Minibinder design against a putative transmembrane protein from Gammaproteobacteria

A proline, set between a glycine and an aspartate in a loop, is the most distinctive residue of this site. Beside the loop run strands bearing tyrosines and several glutamates, so the surface mixes rings with negative charge. The target is a putative transmembrane protein from Gammaproteobacteria, possibly just one domain of it, and the binder is a helical minibinder of 67 residues. All structures and effects here are computed, not measured, with each effect coming from a comparison of predicted interfaces.

Target sequence: MSDSGVNYIAWWGAILSTLLACIKVWEIWSNRFRIDIGHNFTSDPIQGNDILIRNLSSKPIILEYWELHYCSRWWPFRKFEEFESPGPDACDSRIDAHSSKTLPFRGQYHFNWSNTFLKGRSIYIKIYIAGRKPFYRKVFR

Starting binder: SALEFYLAVVQNYKNGLRDLMRFFYSPESGLSEEEKQRIKEAYVANYRATMGVLEALVAAEEAALAQ

Backbone model:
Amino acid sequence: MSDSGVNYIAWWGAILSTLLACIKVWEIWSNRFRIDIGHNFTSDPIQGNDILIRNLSSKPIILEYWELHYCSRWWPFRKFEEFESPGPDACDSRIDAHSSKTLPFRGQYHFNWSNTFLKGRSIYIKIYIAGRKPFYRKVFR
Amino acid sequence: SALEFYLAVVQNYKNGLRDLMRFFYSPESGLSEEEKQRIKEAYVANYRATMGVLEALVAAEEAALAQ
């Protein structure tokens, strides 16, 4: 016995199920954790350097701590050497969804980024976010 | 000078914070989130009290040198 009504309903069910699955995958992908790092470096200690931490996620994050590191490229394993970190009064910054936080480096905290000083090293930031493992991101070079 | 001492104390607090945060994010910490927050709050409060005193000392030294 052929029942075209049953086949028609089964095809609609398959189409709707596939569409819902695609929507869910897109939702998970859109809501994934994402952080981007920007920079604006100058040679003038008064204007200084800025490092921007951009929360591209759809949820707010808490930036609990950070460290700036030089990174050597001499081996397949990157070697990190810390050169800057925040004071205790600069911890626990909330970064709202699709928002950014600027880390200013002025005056005595202005760091050198010239090719002569860096000698092939890169600048990385190690980021500590509440509820996540710390991770590195390249800032410069 | 008072400024040099102030900066050395700031560096000591930065070093302590680094050790504390690296411990808090280590798998061996064993502390609850409430305990971590209480310890961090106490550390920040201690820092602020110390820096308040040192900032007053620096300001007094600068005022004396202006005379």

At the start, the binder's first helix offers Lys14, Arg18 and Arg22 to the target's glutamates, while Tyr13, Leu17, Met21 and Tyr25 lie against nonpolar parts of the site. From the second helix, Lys40 pairs with the target's Glu64 and Asp92, and Tyr43, Val44 and Tyr47 gather around its Pro88. Mutations are always in the binder. Each mutant is made from and compared with the incumbent, the leading design at that point.

Mutant 1. L17M with K40Y ranks lower than the starting design, which remains the incumbent. In the first helix, methionine keeps the leucine's contacts with the target's Tyr65 and Pro88. In the second, tyrosine gives up the lysine's salt bridges to the target's Glu64 and Asp92 and hydrogen bonds to the Pro88 backbone instead. Losing a positive charge between acidic residues is a plausible cost, but the two mutations cannot be judged separately.

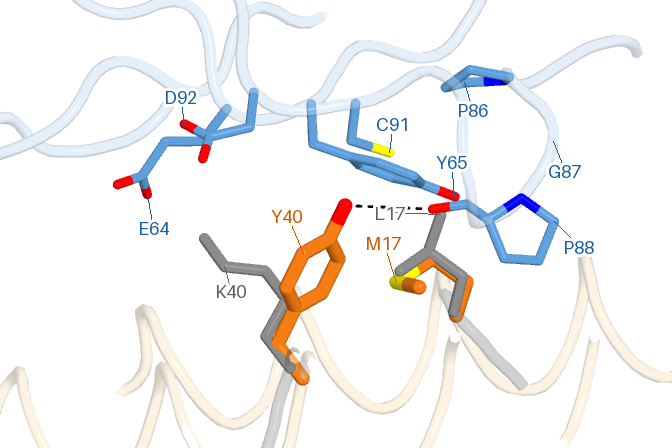
L17M and K40Y near the target's Glu64, Tyr65, Pro88 and Asp92, with old side chains in gray, new ones in orange and target residues in blue. In every panel, a dashed line is a polar contact in that particular model; some don't hold up in repeat predictions, and the text doesn't count them.

Mutant 2. The predicted effect of F24L is positive, and this mutant becomes the incumbent. Neither side chain at this first-helix position makes lasting contact with the target, yet the interface shifts. The binder's Glu33 now meets the target's Gly131 and hydrogen bonds to its backbone, and Lys40 adds a bond to the Glu64 backbone. The binder's Tyr25 loses its hydrogen bonds to Glu64 and Ile129, and Tyr13 eases off Pro88. The smaller leucine may let the helices settle differently against the site.

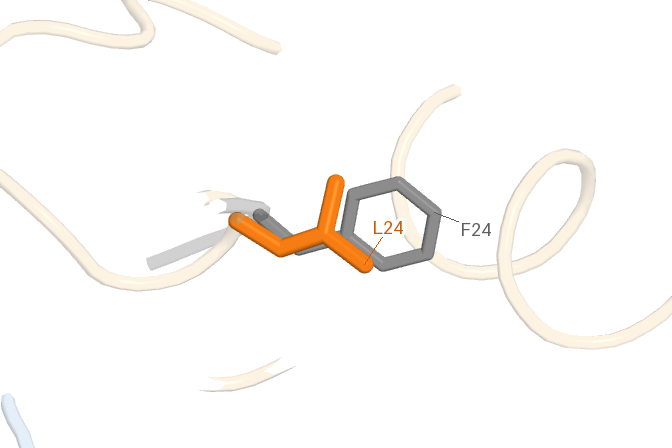
F24L, with no target residue close enough to be drawn.

Mutant 3. V10K and Q37R together rank higher, and both are carried forward along with Leu24. Val10 in the first helix has no regular target contact, and Gln37 in the second only grazes the target's Glu64 and Asp92. Neither replacement engages the target steadily, although the binder's Leu17 gains contact with Gly87. Added positive charge could suit this acidic surface from a distance, but the contacts do not establish that or show which mutation matters.

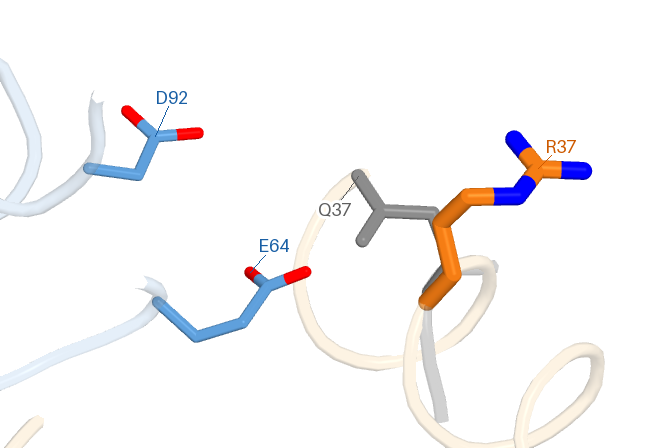
Q37R with the target's Glu64 and Asp92.

Mutant 4. L57I leaves the ranking essentially unchanged and is not kept. The position is in the second helix, out of contact with the target before and after. The binder's Lys14 picks up a contact with the target's Ser85, to no evident benefit. Exchanging similar hydrophobic residues here appears to be tolerated.

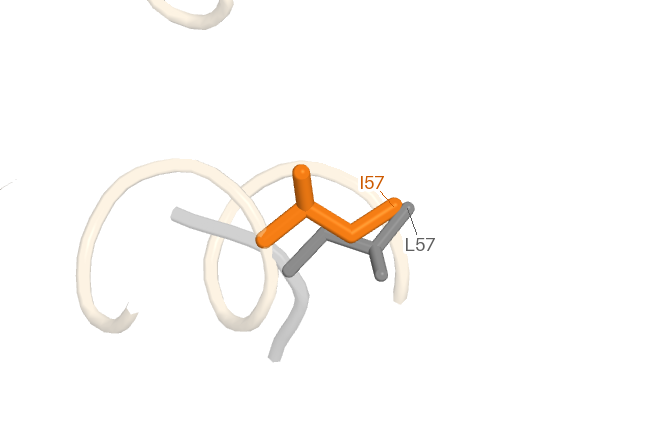
L57I, with no target residue near enough to show.

Mutant 5. For E33Q the predicted effect is neutral, so the incumbent stays. Like the glutamate, glutamine rests against the target's Gly131 and hydrogen bonds to its backbone, and it also reaches Ala130. A backbone partner does not require a charged side chain, which may be why acid and amide serve about equally.

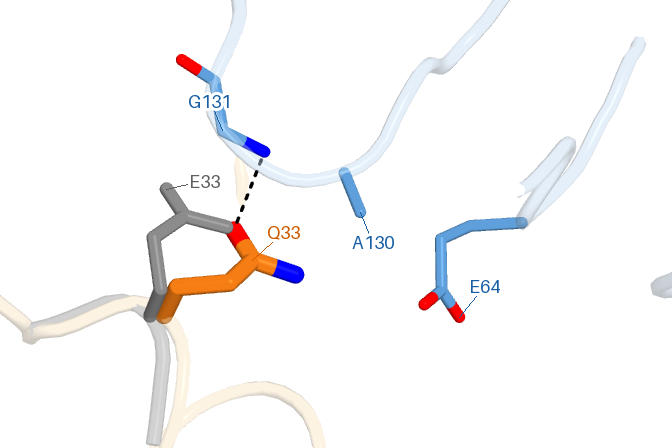
E33Q with the target's Glu64, Ala130 and Gly131.

Mutant 6. L20M combined with L24F ranks far lower. Both positions are in the first helix, and neither holds a target contact in either form. With phenylalanine back at 24, the binder's Glu33 loses Gly131 and Tyr25 regains its hydrogen bond to Glu64, partly undoing the rearrangement in mutant 2. Leu17 also leaves the target's Gly87. This casts suspicion on L24F, though the pair alone cannot exclude L20M.

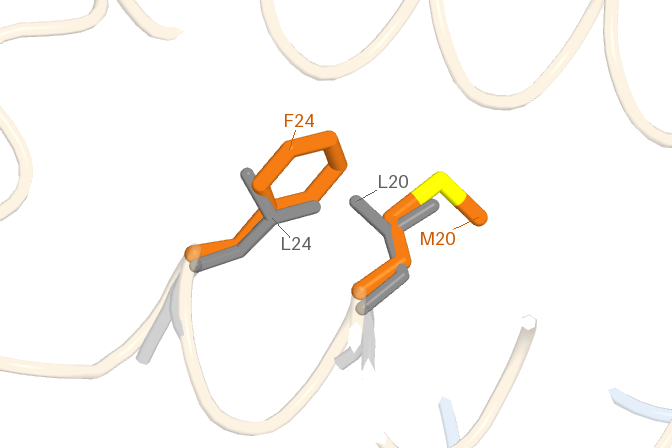
L20M and L24F, with no target residue within drawing range.

Mutant 7. V44A with Y47R has a negative predicted effect. In the second helix, alanine drops the valine's faint contact with the target's Pro88. Arginine keeps the tyrosine's contacts with Pro88 and Asp89 and adds a hydrogen bond to the Pro88 backbone, but forms no salt bridge. Meanwhile the binder's Lys14 loses its bond to the Ser85 backbone, and Leu17 loses Gly87 and Cys91. The loop seems to sit less well against the first helix, and either mutation could be responsible.

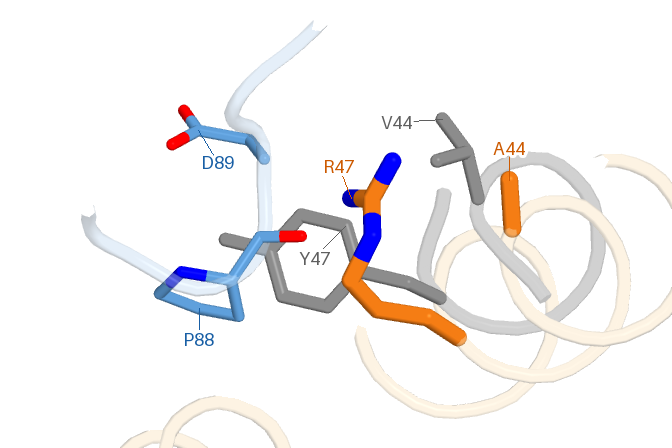
Y47R and V44A beside the target's Pro88 and Asp89.

Mutant 8. R22G ranks below the incumbent. Arg22 in the first helix forms a salt bridge with the target's Glu67, which glycine cannot replace, and the neighbouring Met21 loses touch with Glu64. The missing charge pair is a likely cause, perhaps compounded by glycine's poor support for a helix.

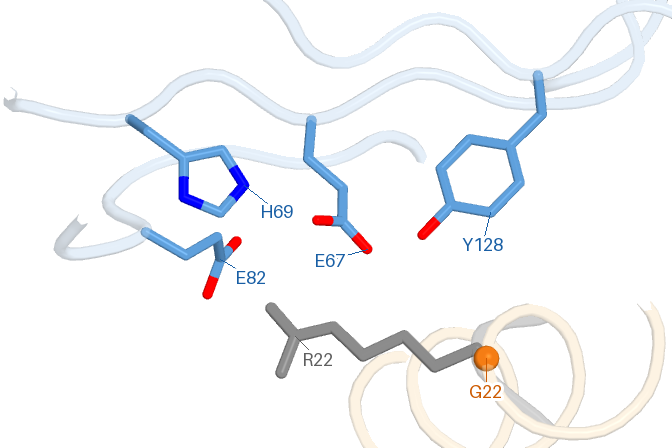
R22G with the target's Glu67, His69, Glu82 and Tyr128.

Mutant 9. The predicted effect of L17G is strongly negative. Leu17 nestles among the target's Tyr65, Gly87, Pro88 and Cys91, whereas glycine merely brushes Tyr65. The binder's Lys40 also loses its bond to the Glu64 backbone. Removing the leucine probably leaves a gap where a nonpolar side chain joins the target's strand and loop surfaces.

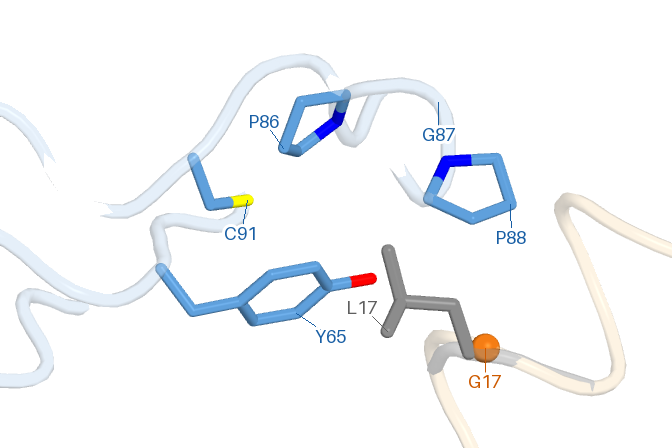
L17G with the target's Tyr65, Gly87, Pro88 and Cys91.

Mutant 10. With Y25M, the design ranks lower. Tyr25 in the first helix lies against the target's Glu64, Tyr128 and Pro134, and methionine retains only the latter two. A new salt bridge from the binder's Arg22 to Glu82 does not make up the difference. A broad, rigid ring probably covers this patch better than a flexible chain.

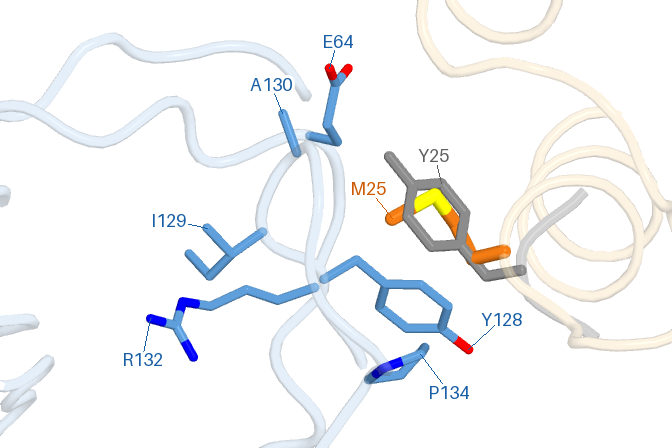
Y25M with the target's Glu64, Tyr128 and Pro134.

Mutant 11. M21R plus E33I ranks far lower. In the incumbent, Met21 rests on the target's Glu64 and Tyr65, and Glu33 bonds to the Gly131 backbone. The mutant cannot be placed on the target with confidence, so its contacts are unknown. Arginine might be hard to bury at 21, and an isoleucine side chain cannot hydrogen bond, but neither explanation is tested alone.

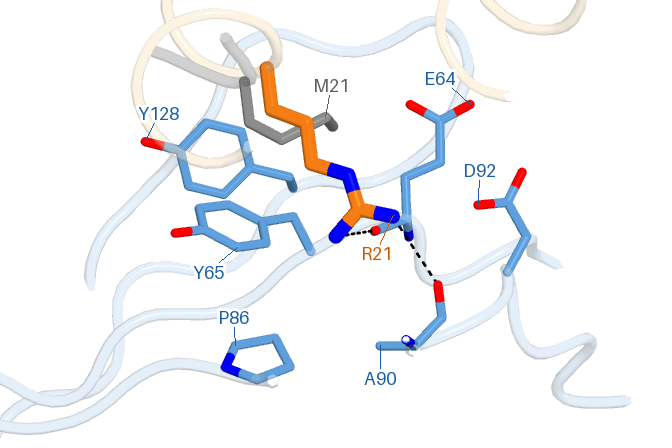
M21R with the target's Glu64, Tyr65, Asp92 and Tyr128.

Mutant 12. K40R has a negative predicted effect. Arginine preserves the salt bridges to the target's Glu64 and Asp92 and presses against both residues, but lacks the lysine's hydrogen bond to the Glu64 backbone. The binder's Glu33 also ends up close to Glu64, an unfavorable meeting of like charges. Positive charge alone seems insufficient here, and lysine's compact tip may fit better than either arginine or the tyrosine of mutant 1.

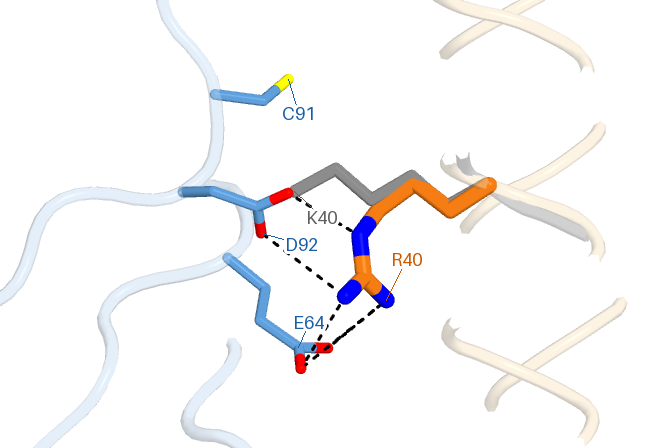
K40R with the target's Glu64, Cys91 and Asp92.

Mutant 13. R22F ranks well below the incumbent, a large drop. The salt bridge to the target's Glu67 disappears, and phenylalanine finds no stable partner. The binder's Met21 gains Tyr128, while Leu17 loses Gly87. Since both glycine and a large ring fall short, the position probably needs the charge, and a hydrophobic group facing acidic residues may add a further penalty.

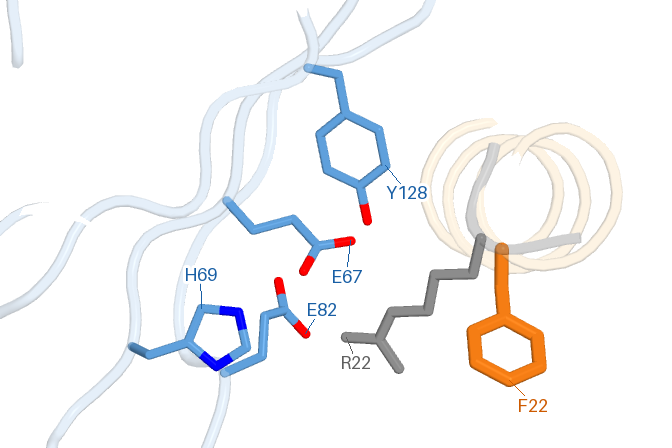
R22F with the target's Glu67, His69, Glu82 and Tyr128.

Mutant 14. For Y25R, the predicted effect is negative and large. Arginine still touches the target's Tyr128, and it forms a salt bridge with Glu64 and a hydrogen bond to the Arg132 backbone. However, the tyrosine's contact with Pro134 is gone, and the binder's Glu33 and Leu17 let go of Gly131 and Gly87, respectively. Taken with Y25M, this suggests that the patch prefers an aromatic ring even when a charge pair is available.

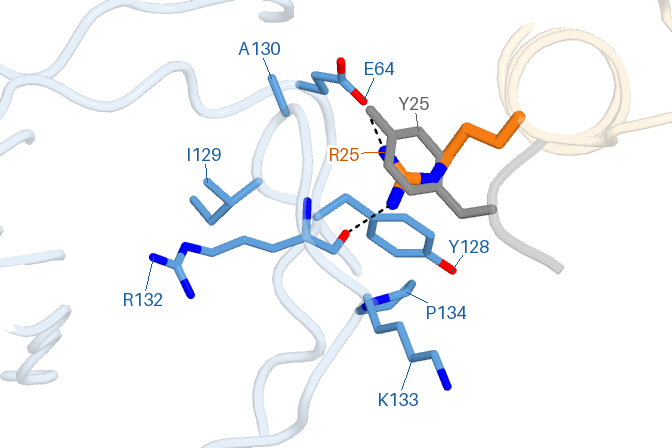
Y25R with the target's Glu64, Tyr128, Arg132 and Pro134.

Mutant 15. Y13F and R18Y, both in the first helix, together rank lower. Position 13 only skims the target's Pro88 with either ring. At 18, the salt bridge to the target's Glu82 gives way to a tyrosine lying against Glu67 and Glu82, and a backbone hydrogen bond to Tyr65 appears. The lost charge pair is the more obvious suspect, although Y13F may contribute.

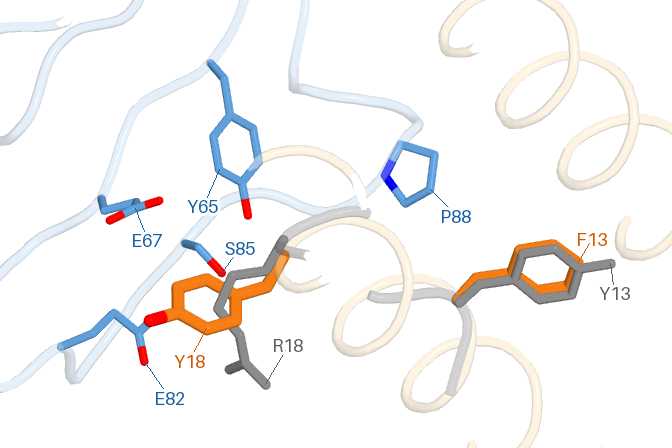
R18Y and Y13F with the target's Tyr65, Glu67, Glu82 and Pro88.

Mutant 16. K14M has a strongly negative predicted effect. Lys14 makes a salt bridge with the target's Glu84 and a hydrogen bond to the Ser85 backbone. Methionine makes neither and simply leans on Gly87, which the binder's Leu17 no longer touches. The two side chains are similar in length, so the charged amino group is probably what counts.

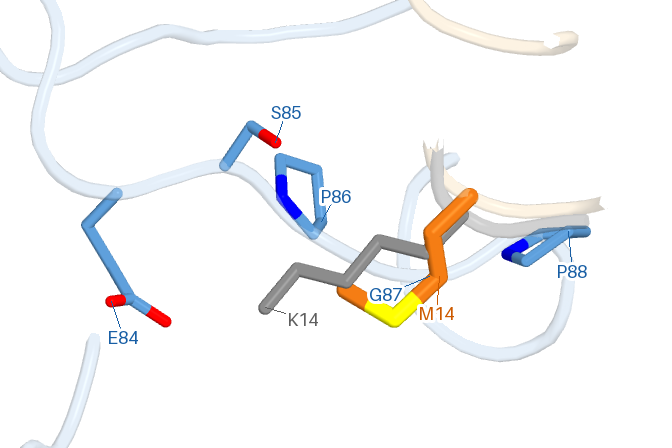
K14M with the target's Glu84, Ser85 and Gly87.

Mutant 17. L20M alone ranks level with the incumbent and is not adopted. Position 20 stays clear of the target, and added contacts from the binder's Lys14 to Ser85 and Val44 to Pro88 make no evident difference. This points to L24F as the main cause of the drop in mutant 6, in agreement with mutant 2.

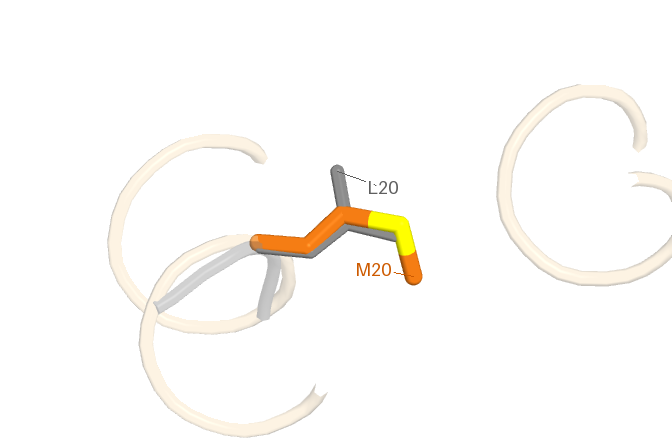
L20M, with no target residue close enough to appear.

The best design overall is mutant 3, which carries V10K, F24L and Q37R. It ranks far higher than the start, and its interface is predicted with confidence.

Final binder: SALEFYLAVKQNYKNGLRDLMRFLYSPESGLSEEEKRRIKEAYVANYRATMGVLEALVAAEEAALAQ

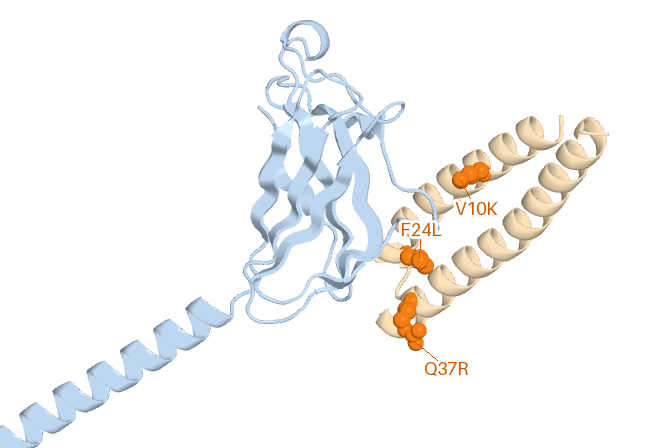
The whole final complex, with the target in pale blue, the binder in pale orange and side chains that differ from the start as orange spheres.

For this target, the predictions favor a nonpolar strip flanked by positive charges. The strip consists of the binder's Leu17 against the target's Tyr65 and Pro88 loop, Met21 against Glu64 and Tyr65, and an aromatic Tyr25 against Tyr128 and Pro134. The charges are the binder's Lys14 facing Glu84, Arg22 facing Glu67, and Lys40, in preference to arginine, facing Glu64 and Asp92. Glutamate or glutamine at 33 suits the target's Gly131 backbone. Arg18 opposite Glu82 and Tyr47 over Pro88 and Asp89 also look worth keeping, though they and Met21 are changed only in double mutants.

Away from direct contact, the predictions favor leucine at 24 and the Lys10 and Arg37 pair, and they tolerate conservative changes at 20 and 57. They argue against phenylalanine at 24, against neutralizing the residues that pair with target acids, against emptying position 17, and against trading the ring at 25 for a flexible chain, even one that gains a salt bridge.